Target, a DUF721 domain-containing protein from Thermogladius (possibly a single domain of it): MAYIPRGVHPRVFNNMIRDLRGRGLWAERHSYSMRVMYEGRFVASLHFYPGYNIVEVRLYAESPQLNEKLKSLINGVIAQYLPEYRVDVKVIR

Starting design, an 87-residue minibinder: QEVEDAKIKLNKKQIKKLIKILKKNNIKVSEELEKQEENDLFLEKTDEETEKGLKPYYYFIIQMENGGASQYVKDIPYDLYKELLSL

Co-folded model of the target and the binder:
Amino acid sequence: MAYIPRGVHPRVFNNMIRDLRGRGLWAERHSYSMRVMYEGRFVASLHFYPGYNIVEVRLYAESPQLNEKLKSLINGVIAQYLPEYRVDVKVIR
Amino acid sequence: QEVEDAKIKLNKKQIKKLIKILKKNNIKVSEELEKQEENDLFLEKTDEETEKGLKPYYYFIIQMENGGASQYVKDIPYDLYKELLSL
Repeated sequence: MAYIPRGVHPRVFNNMIRDLRGRGLWAERHSYSMRVMYEGRFVASLHFYPGYNIVEVRLYAESPQLNEKLKSLINGVIAQYLPEYRVDVKVIR
Repeated sequence: QEVEDAKIKLNKKQIKKLIKILKKNNIKVSEELEKQEENDLFLEKTDEETEKGLKPYYYFIIQMENGGASQYVKDIPYDLYKELLSL
């Protein structure tokens, strides 16, 4: 039998997206990834691995200060909705 | 899979190469892209859930400068993804 990872209920993802959007971070999801826009620019992506309870967060902002704010904010949202998930953060330059 | 994600700052010459690649692959080339002197190309690899499990999913984002709307191109072939990495 092929491995079928345990899913995240779509409502959880929708709630996370709604929370991010309320904070000015426009998020869109495709399957287990999210693209995050801030002020019209792509600044982050989140990649969820439900079978492993890992989310990889990639930060693309030009400002180190913005990346730190994004890291803190995104960590907080993940901790609220998926507290069992390990968050791996990577800054892409 | 160790295909790395990338942020590539493109100059005018690289944008012209990007446009040729897009045309070769029947991907829309916006008027805004043709006007760019520089922009960023973001190359992302992730996994997509399918009935048979997870499969690799590749996409890219062209970030326009000067207030232009970004372009998201989803579900591209691995060969195209690799070609874009070499810009």

The site lay mainly on the target's strands, where aromatic F42 and Y49 mixed with polar H30, S33, S45 and H47 and basic R35, R41 and R58. Target loops added S31, Y32, Y60 and E62. The binder's second strand ran along this surface, with further contacts from its other strands and loops. All structures and binding outcomes described here were computed, not measured.

Each variant was compared with the parent sequence, the best design up to that point. Mutations always refer to the binder.

## Variant 1: Y59→A + I61→V

Both mutations shortened side chains on the binder's third strand. Y59 had only grazed target R35, S45 and H47, while I61 had packed against target F42.

Predicted affinity decreased sharply. No reliable pose emerged, so the new contacts could not be read. Removing this much bulk may have left the strand's target-facing surface poorly supported.

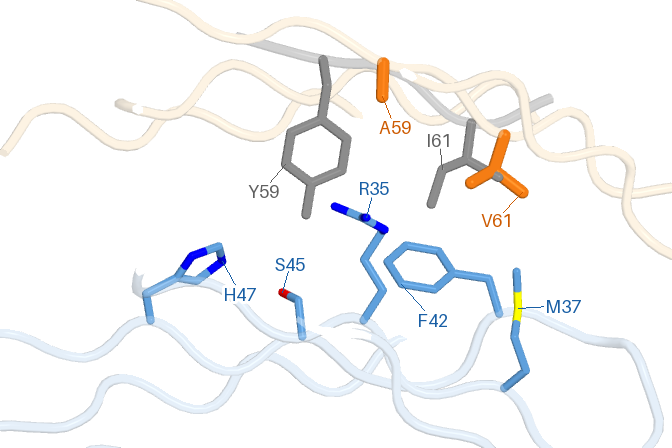
Y59→A + I61→V near target R35, F42, S45 and H47, with old side chains in gray, new ones in orange and target residues in blue. These views use one predicted model apiece and draw its polar contacts as dashes; some don't hold up in repeat predictions, and the text doesn't count them.

## Variant 2: K7→D + Y59→T

K7, on the binder's first strand, had formed a salt bridge with target E62 and a hydrogen bond to the backbone of target Y60. Y59 lay at the margin of contact.

This variant was a far poorer predicted binder, and it could not be placed with confidence. Aspartate would bring negative charge toward target E62, a plausible penalty, although the loss of the ring at 59 may also have mattered.

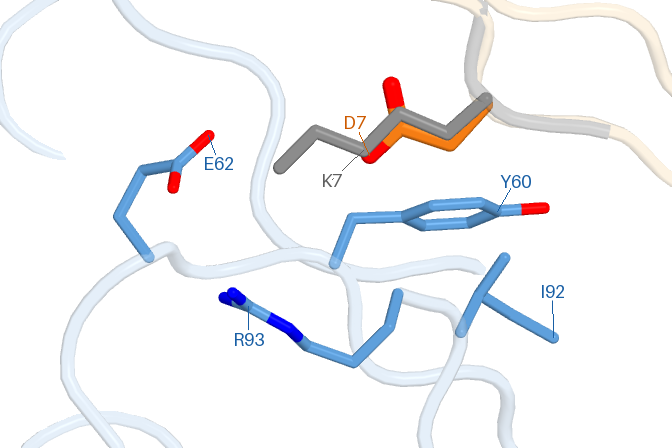
K7→D, superimposed on the parent's pose, with target Y60, E62, I92 and R93.

## Variant 3: D40→I + Q71→F

D40, on the second strand, had formed a salt bridge with target R41 but also sat near the like charge of target E62. Q71, on the fourth strand, had no persistent target contact.

The variant outperformed its parent in silico and became the new parent sequence. I40 only brushed target R41 and E62, and F71 stayed out of contact. Binder K7 gained packing against target Y60 and R93, and binder D5 a salt bridge with target K90, while binder Q63 lost a hydrogen bond to the target G40 backbone. Relieving the repulsion may have outweighed the lost salt bridge. Both new residues also suit strands, and neither was tested alone.

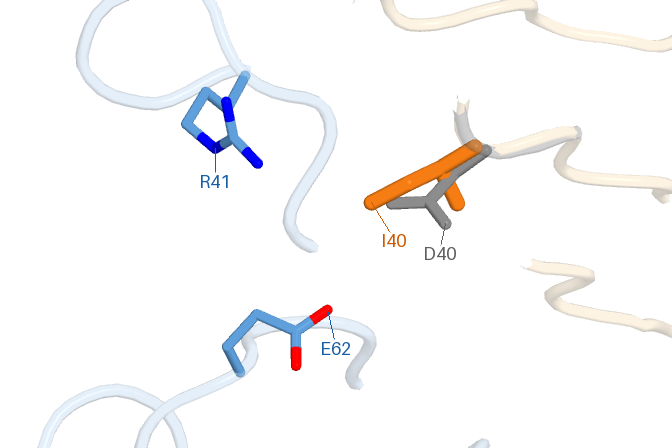
D40→I beside target R41 and E62.

## Variant 4: E44→D + E48→D

Two second-strand glutamates were each shortened by a methylene. E44 had hydrogen-bonded to target S45, H47 and Y60, formed a salt bridge with target R58, and packed against target F42 and Y60. E48 had hydrogen-bonded to target H30.

The pair was predicted to weaken binding greatly, leaving no dependable pose. Since charge was conserved, the likelier causes were shorter reach or aspartate's poorer fit to a strand.

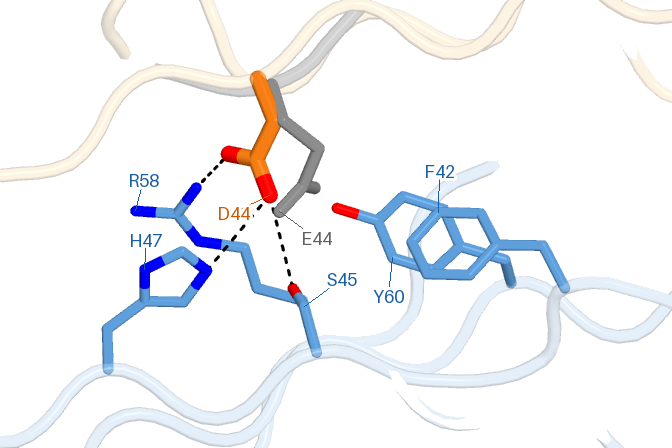
E44→D among target F42, S45, H47, R58 and Y60.

## Variant 5: L54→K + Y57→F

On the binder's third strand, L54 had rested against target Y32, and Y57 against target H30.

The variant underperformed by a wide margin in silico. K54 made no lasting target contact, whereas F57 still packed on target H30. Binder T46 gained a hydrogen bond to target S33, but binder E44 lost its packing on target F42. Losing leucine's nonpolar contact may have hurt, though the missing hydroxyl at 57 could not be excluded.

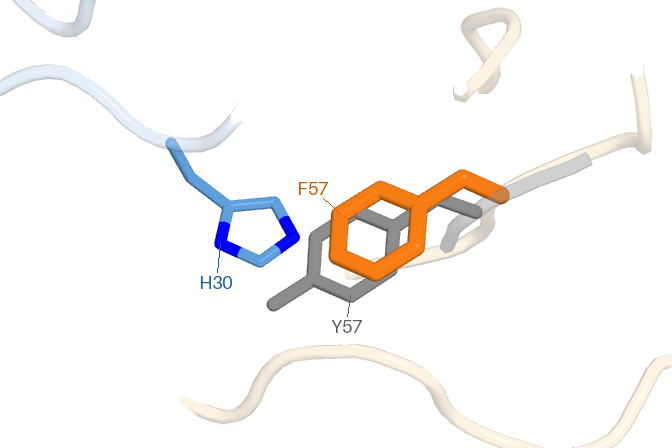
Y57→F next to target H30.

## Variant 6: D5→P + K45→A

D5, in a binder loop, had packed on target R58 and formed salt bridges with target R58 and K90, while lying near the like charge of target E56. K45, on the second strand, had hydrogen-bonded to target R58 through its backbone.

Predicted affinity increased, and this variant became the parent sequence. P5 kept the packing and A45 the backbone bond, although binder T46 and Y59 lost packing on target S33 and R35, respectively. The salt bridges were evidently dispensable. Proline may have stiffened the loop and eased repulsion from target E56, or alanine may have helped by removing a positive charge near target R58.

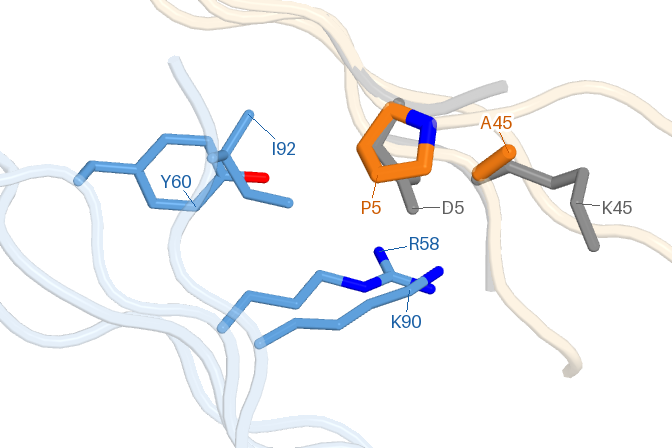
D5→P + K45→A with target R58, Y60, K90 and I92.

## Variant 7: Y57→F + Y59→H

Two third-strand tyrosines changed together. Y57 had packed on target H30, and Y59 had lightly touched target R35 and S45.

The mutations were predicted to destabilize the complex severely. F57 retained its packing, but H59 had no regular contact with the target. Binder E44 lost its packing on target F42, and binder Y72 lost a hydrogen bond to target R35. These indirect losses suggested that one or both tyrosines helped position their neighbors.

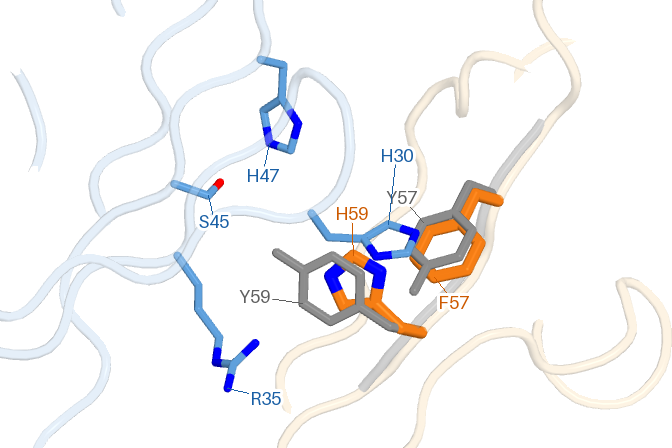
Y57→F + Y59→H with target H30, R35, S45 and H47.

## Variant 8: F42→M + E51→Q

The binder's F42, on the second strand, had packed against the target's F42 and Y60. E51 sat in a binder loop without a stable target contact.

A much poorer predicted binder resulted. M42 reached the same aromatic partners, and Q51 just brushed target S33, so the contacts did not explain the drop. A flat, rigid ring may fit against those partners better than flexible methionine does.

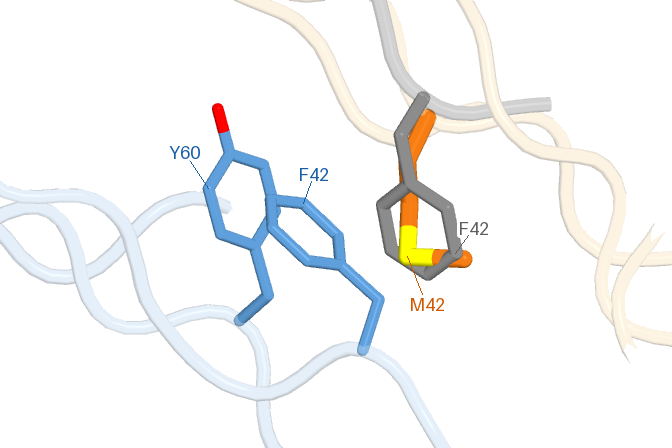
F42→M against the target's F42 and Y60.

## Variant 9: F42→W + E44→W

Tryptophan replaced two nearby second-strand residues. Both had packed against target F42 and Y60, and E44 had also made polar contacts with target S45, H47, R58 and Y60.

Predicted affinity decreased steeply, with no credible pose for the complex. Two bulky rings probably crowded this patch, and tryptophan could not reproduce the carboxylate's salt bridge or accept its hydrogen bonds.

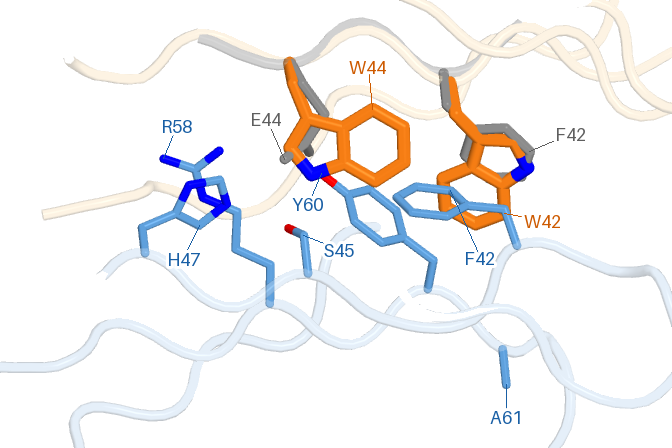
F42→W + E44→W, superimposed on the parent's pose, with target F42, S45, H47, R58 and Y60.

## Variant 10: L43→I + Y59→F

Both original residues had made only glancing contacts, second-strand L43 with target Y60, and third-strand Y59 with target R35 and S45.

The variant underperformed the parent in silico. Neither new side chain stayed in touch with the target. Binder K7 lost its packing on target Y60, and binder E44 lost both its packing on target F42 and its hydrogen bond to target H47. The hydroxyl of Y59 may have helped organize the surroundings of E44, although the new branching at 43 could also have shifted them.

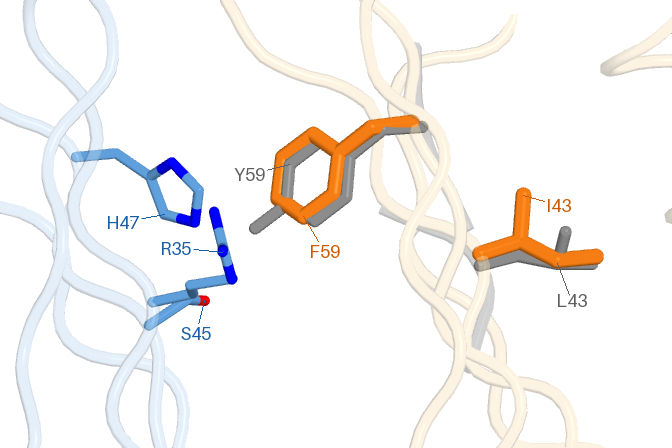
L43→I + Y59→F with target R35, S45 and H47.

## Variant 11: A6→F + Y72→I

A6, on the first strand, had skimmed target Y60 and I92. Y72, on the fourth, had both packed against and hydrogen-bonded to target R35.

These mutations were predicted to weaken binding substantially. F6 found no consistent partner, I72 kept only the packing, and binder K74 came close to the like charge of target R35. An aromatic face can lie against arginine's guanidinium group, so losing the ring may have been costly, as may the added bulk at 6.

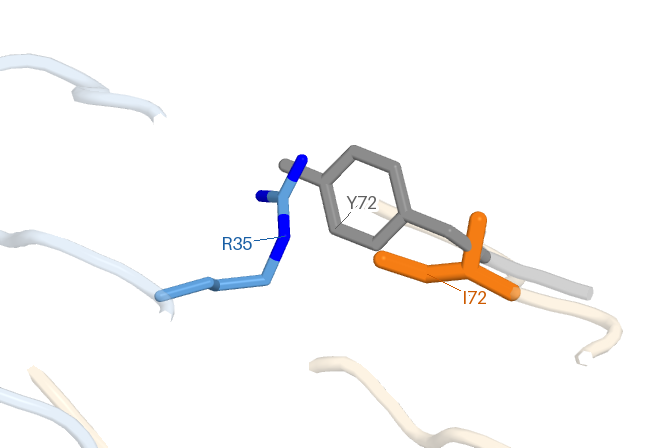
Y72→I beside target R35.

## Variant 12: E44→K + Y72→M

E44 had anchored the polar cluster of target S45, H47, R58 and Y60, while Y72 had engaged target R35.

The variant was a far poorer predicted binder and had no trustworthy pose. Lysine would replace attraction to target R58 with repulsion, and it cannot accept hydrogen bonds as glutamate does. Methionine also removed the ring at 72, so the blame could not be divided.

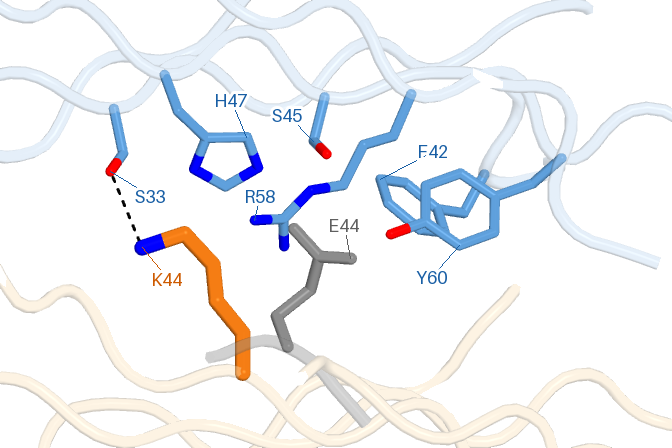
E44→K among target S33, F42, S45, H47, R58 and Y60.

## Variant 13: E44→W + E49→R

Along with E44 and its polar network, this variant changed E49, further along the second strand. That residue had packed on target Y32 and made a backbone hydrogen bond to target S31.

A large decrease in predicted affinity followed, and the binder's placement was uncertain. Tryptophan at 44 had now accompanied this result with two different partners, making it the likelier cause and leaving the effect of R49 unknown.

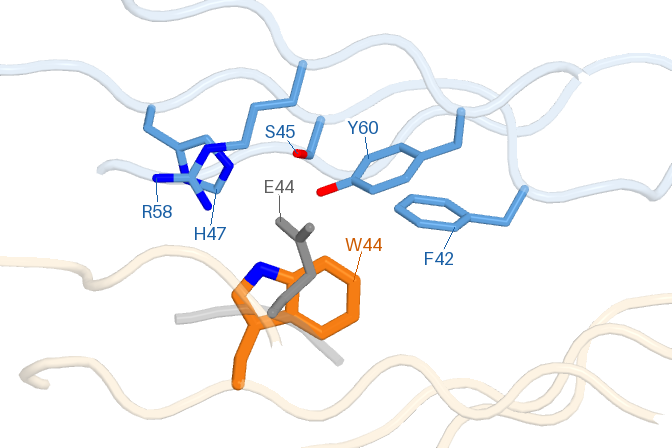
E44→W with target F42, S45, H47, R58 and Y60.

## Variant 14: E48→Y + E49→F

Aromatic residues replaced adjacent second-strand glutamates. E48 had hydrogen-bonded to target H30, and E49 had contacted target S31 and Y32.

The pair was predicted to destabilize the complex. Y48 packed on target H30 and S31, and F49 on target Y32, Y49 and P50, but the hydrogen bonds to target H30 and S31 were gone. Broader packing apparently did not make up for those polar interactions.

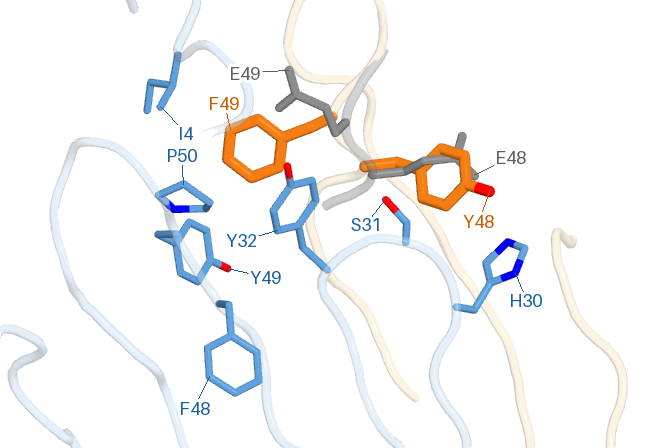
E48→Y + E49→F with target H30, S31, Y32, Y49 and P50.

## Variant 15: E44→I + I61→V

E44 had combined its polar contacts with packing on target F42 and Y60. I61 had packed on target F42 from the third strand.

In silico, the variant underperformed heavily. Both new residues kept the packing, but the hydrogen bonds and salt bridge at 44 vanished. Binder K7 and T46 also lost packing on target Y60 and H47, respectively, and binder Y72 lost its hydrogen bond to target R35. Nonpolar contact alone seemed insufficient at 44, though V61 may have added to the loss.

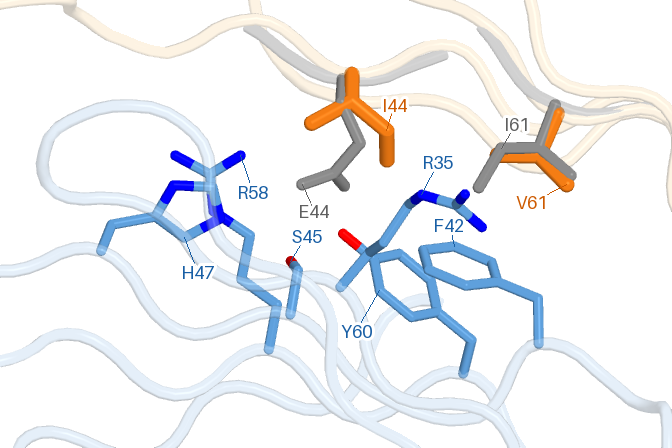
E44→I + I61→V with target F42, S45, H47, R58 and Y60.

## Variant 16: K7→Y + S70→I

K7 had formed a salt bridge with target E62, hydrogen-bonded to the target Y60 backbone, and packed on target Y60 and R93. S70, in a binder loop, had barely reached target M37.

Predicted affinity decreased greatly, and no convincing pose was found. Like aspartate earlier, tyrosine removed the positive charge facing target E62, which may explain both results. Isoleucine might also have strained the loop.

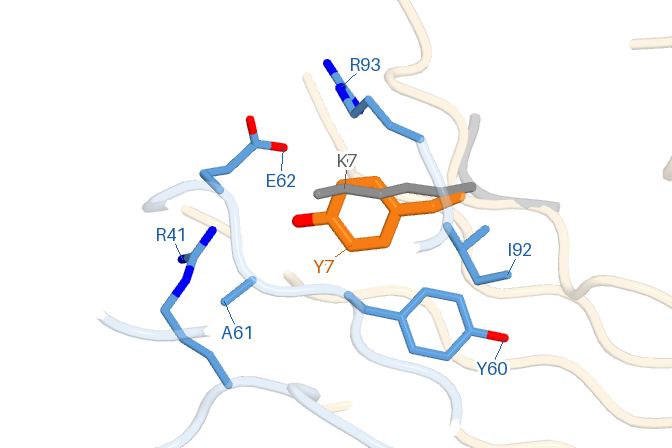
K7→Y, superimposed on the parent's pose, with target Y60, A61, E62 and R93.

## Variant 17: E49→Y + Y72→F

E49 had packed on target Y32 and bonded to target S31 through its backbone. Y72 had packed on target R35 and hydrogen-bonded to it.

Predicted affinity was essentially unchanged, and the parent sequence was retained. Y49 in the binder preserved the backbone bond and packed on target P5, Y32 and P50. F72 kept its packing without the hydrogen bond. Either both mutations were tolerated, or a gain from one offset a loss from the other.

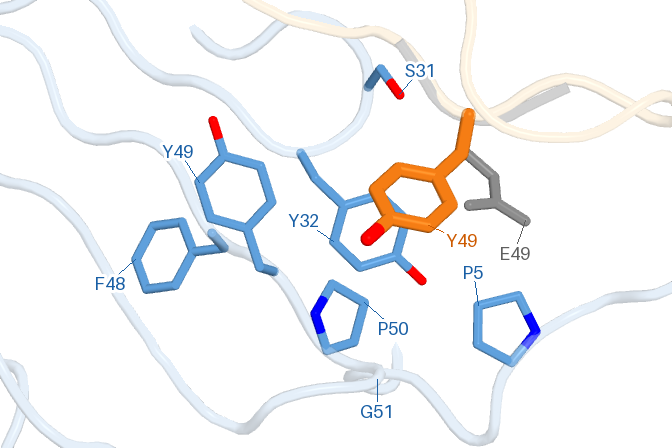
E49→Y with target P5, S31, Y32, Y49 and P50.

## Variant 18: K52→Q + I61→V

K52 lay in a binder loop with no sustained target contact, while I61 had rested on target F42.

This variant was a poorer predicted binder. Q52 remained out of contact and V61 kept the packing, but the second strand's contacts rearranged. Binder E48 switched its hydrogen bond from target H30 to S31, binder E49 lost its backbone bond to target S31, and binder T46 and E49 picked up target Y49. Every variant carrying V61 had lost ground, hinting that isoleucine's extra carbon mattered, although the mutation was never isolated.

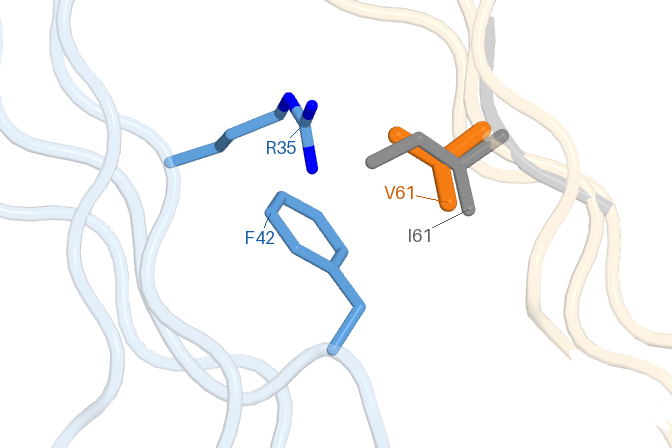
I61→V with target R35 and F42.

## Variant 19: E44→D + D47→N

Both positions lay on the second strand. E44 had joined its polar network to packing on target F42 and Y60, whereas D47 had only grazed target Y49.

The mutations were predicted to weaken binding considerably. D44 kept the hydrogen bonds and salt bridge but lost the packing, and N47 lightly touched target S31, Y32 and Y49. Binder P5 gained packing on target I92, but binder K7 lost its packing on target Y60, and binder E65 its salt bridge with target R41. Glutamate's length thus seemed to matter alongside its charge.

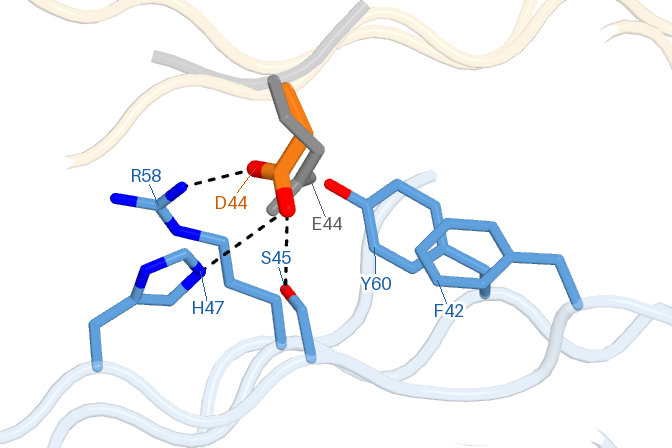
E44→D within the cluster of target F42, S45, H47, R58 and Y60.

## The final design

The best design was variant 6, carrying D5→P + D40→I + K45→A + Q71→F: QEVEPAKIKLNKKQIKKLIKILKKNNIKVSEELEKQEENILFLEATDEETEKGLKPYYYFIIQMENGGASFYVKDIPYDLYKELLSL

It was a far better predicted binder than the starting design, with a confidently modelled interface.

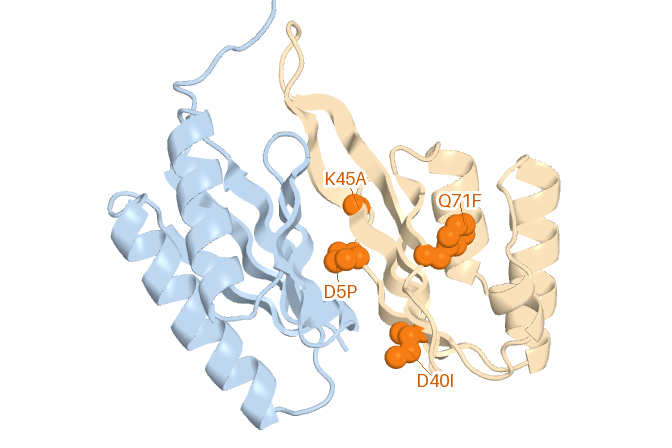
The final complex, with the target in pale blue, the binder in pale orange and side chains that differ from the start as orange spheres.

## What the predictions favored

Mutations always came in pairs, so preferences at single positions remained inferences. The clearest was for glutamate at binder position 44, which supplied a carboxylate for target S45, H47, R58 and Y60 and enough length to pack on target F42 and Y60. Around it, the predictions favored phenylalanine at 42 and isoleucine at 61 against the target's aromatic patch, lysine at 7 facing target E62, and tyrosines at 57 and 59, despite the latter's slight contact.

Elsewhere, the favored binder kept E48 hydrogen-bonded to target H30 and an aromatic ring at 72 against target R35. Its T46 engaged target H47, and its Q63 and E65 met target R41. Binder positions 45 and 49 bonded through their backbones and appeared to allow other side chains.

The predicted gains came with removing charged residues at binder positions 5, 40 and 45, including aspartates near target acids, together with phenylalanine at 71. The changes to avoid were any of the tested replacements of binder E44, loss of the positive charge at 7, trimming of the third strand's side chains, and trading established hydrogen bonds for bulk.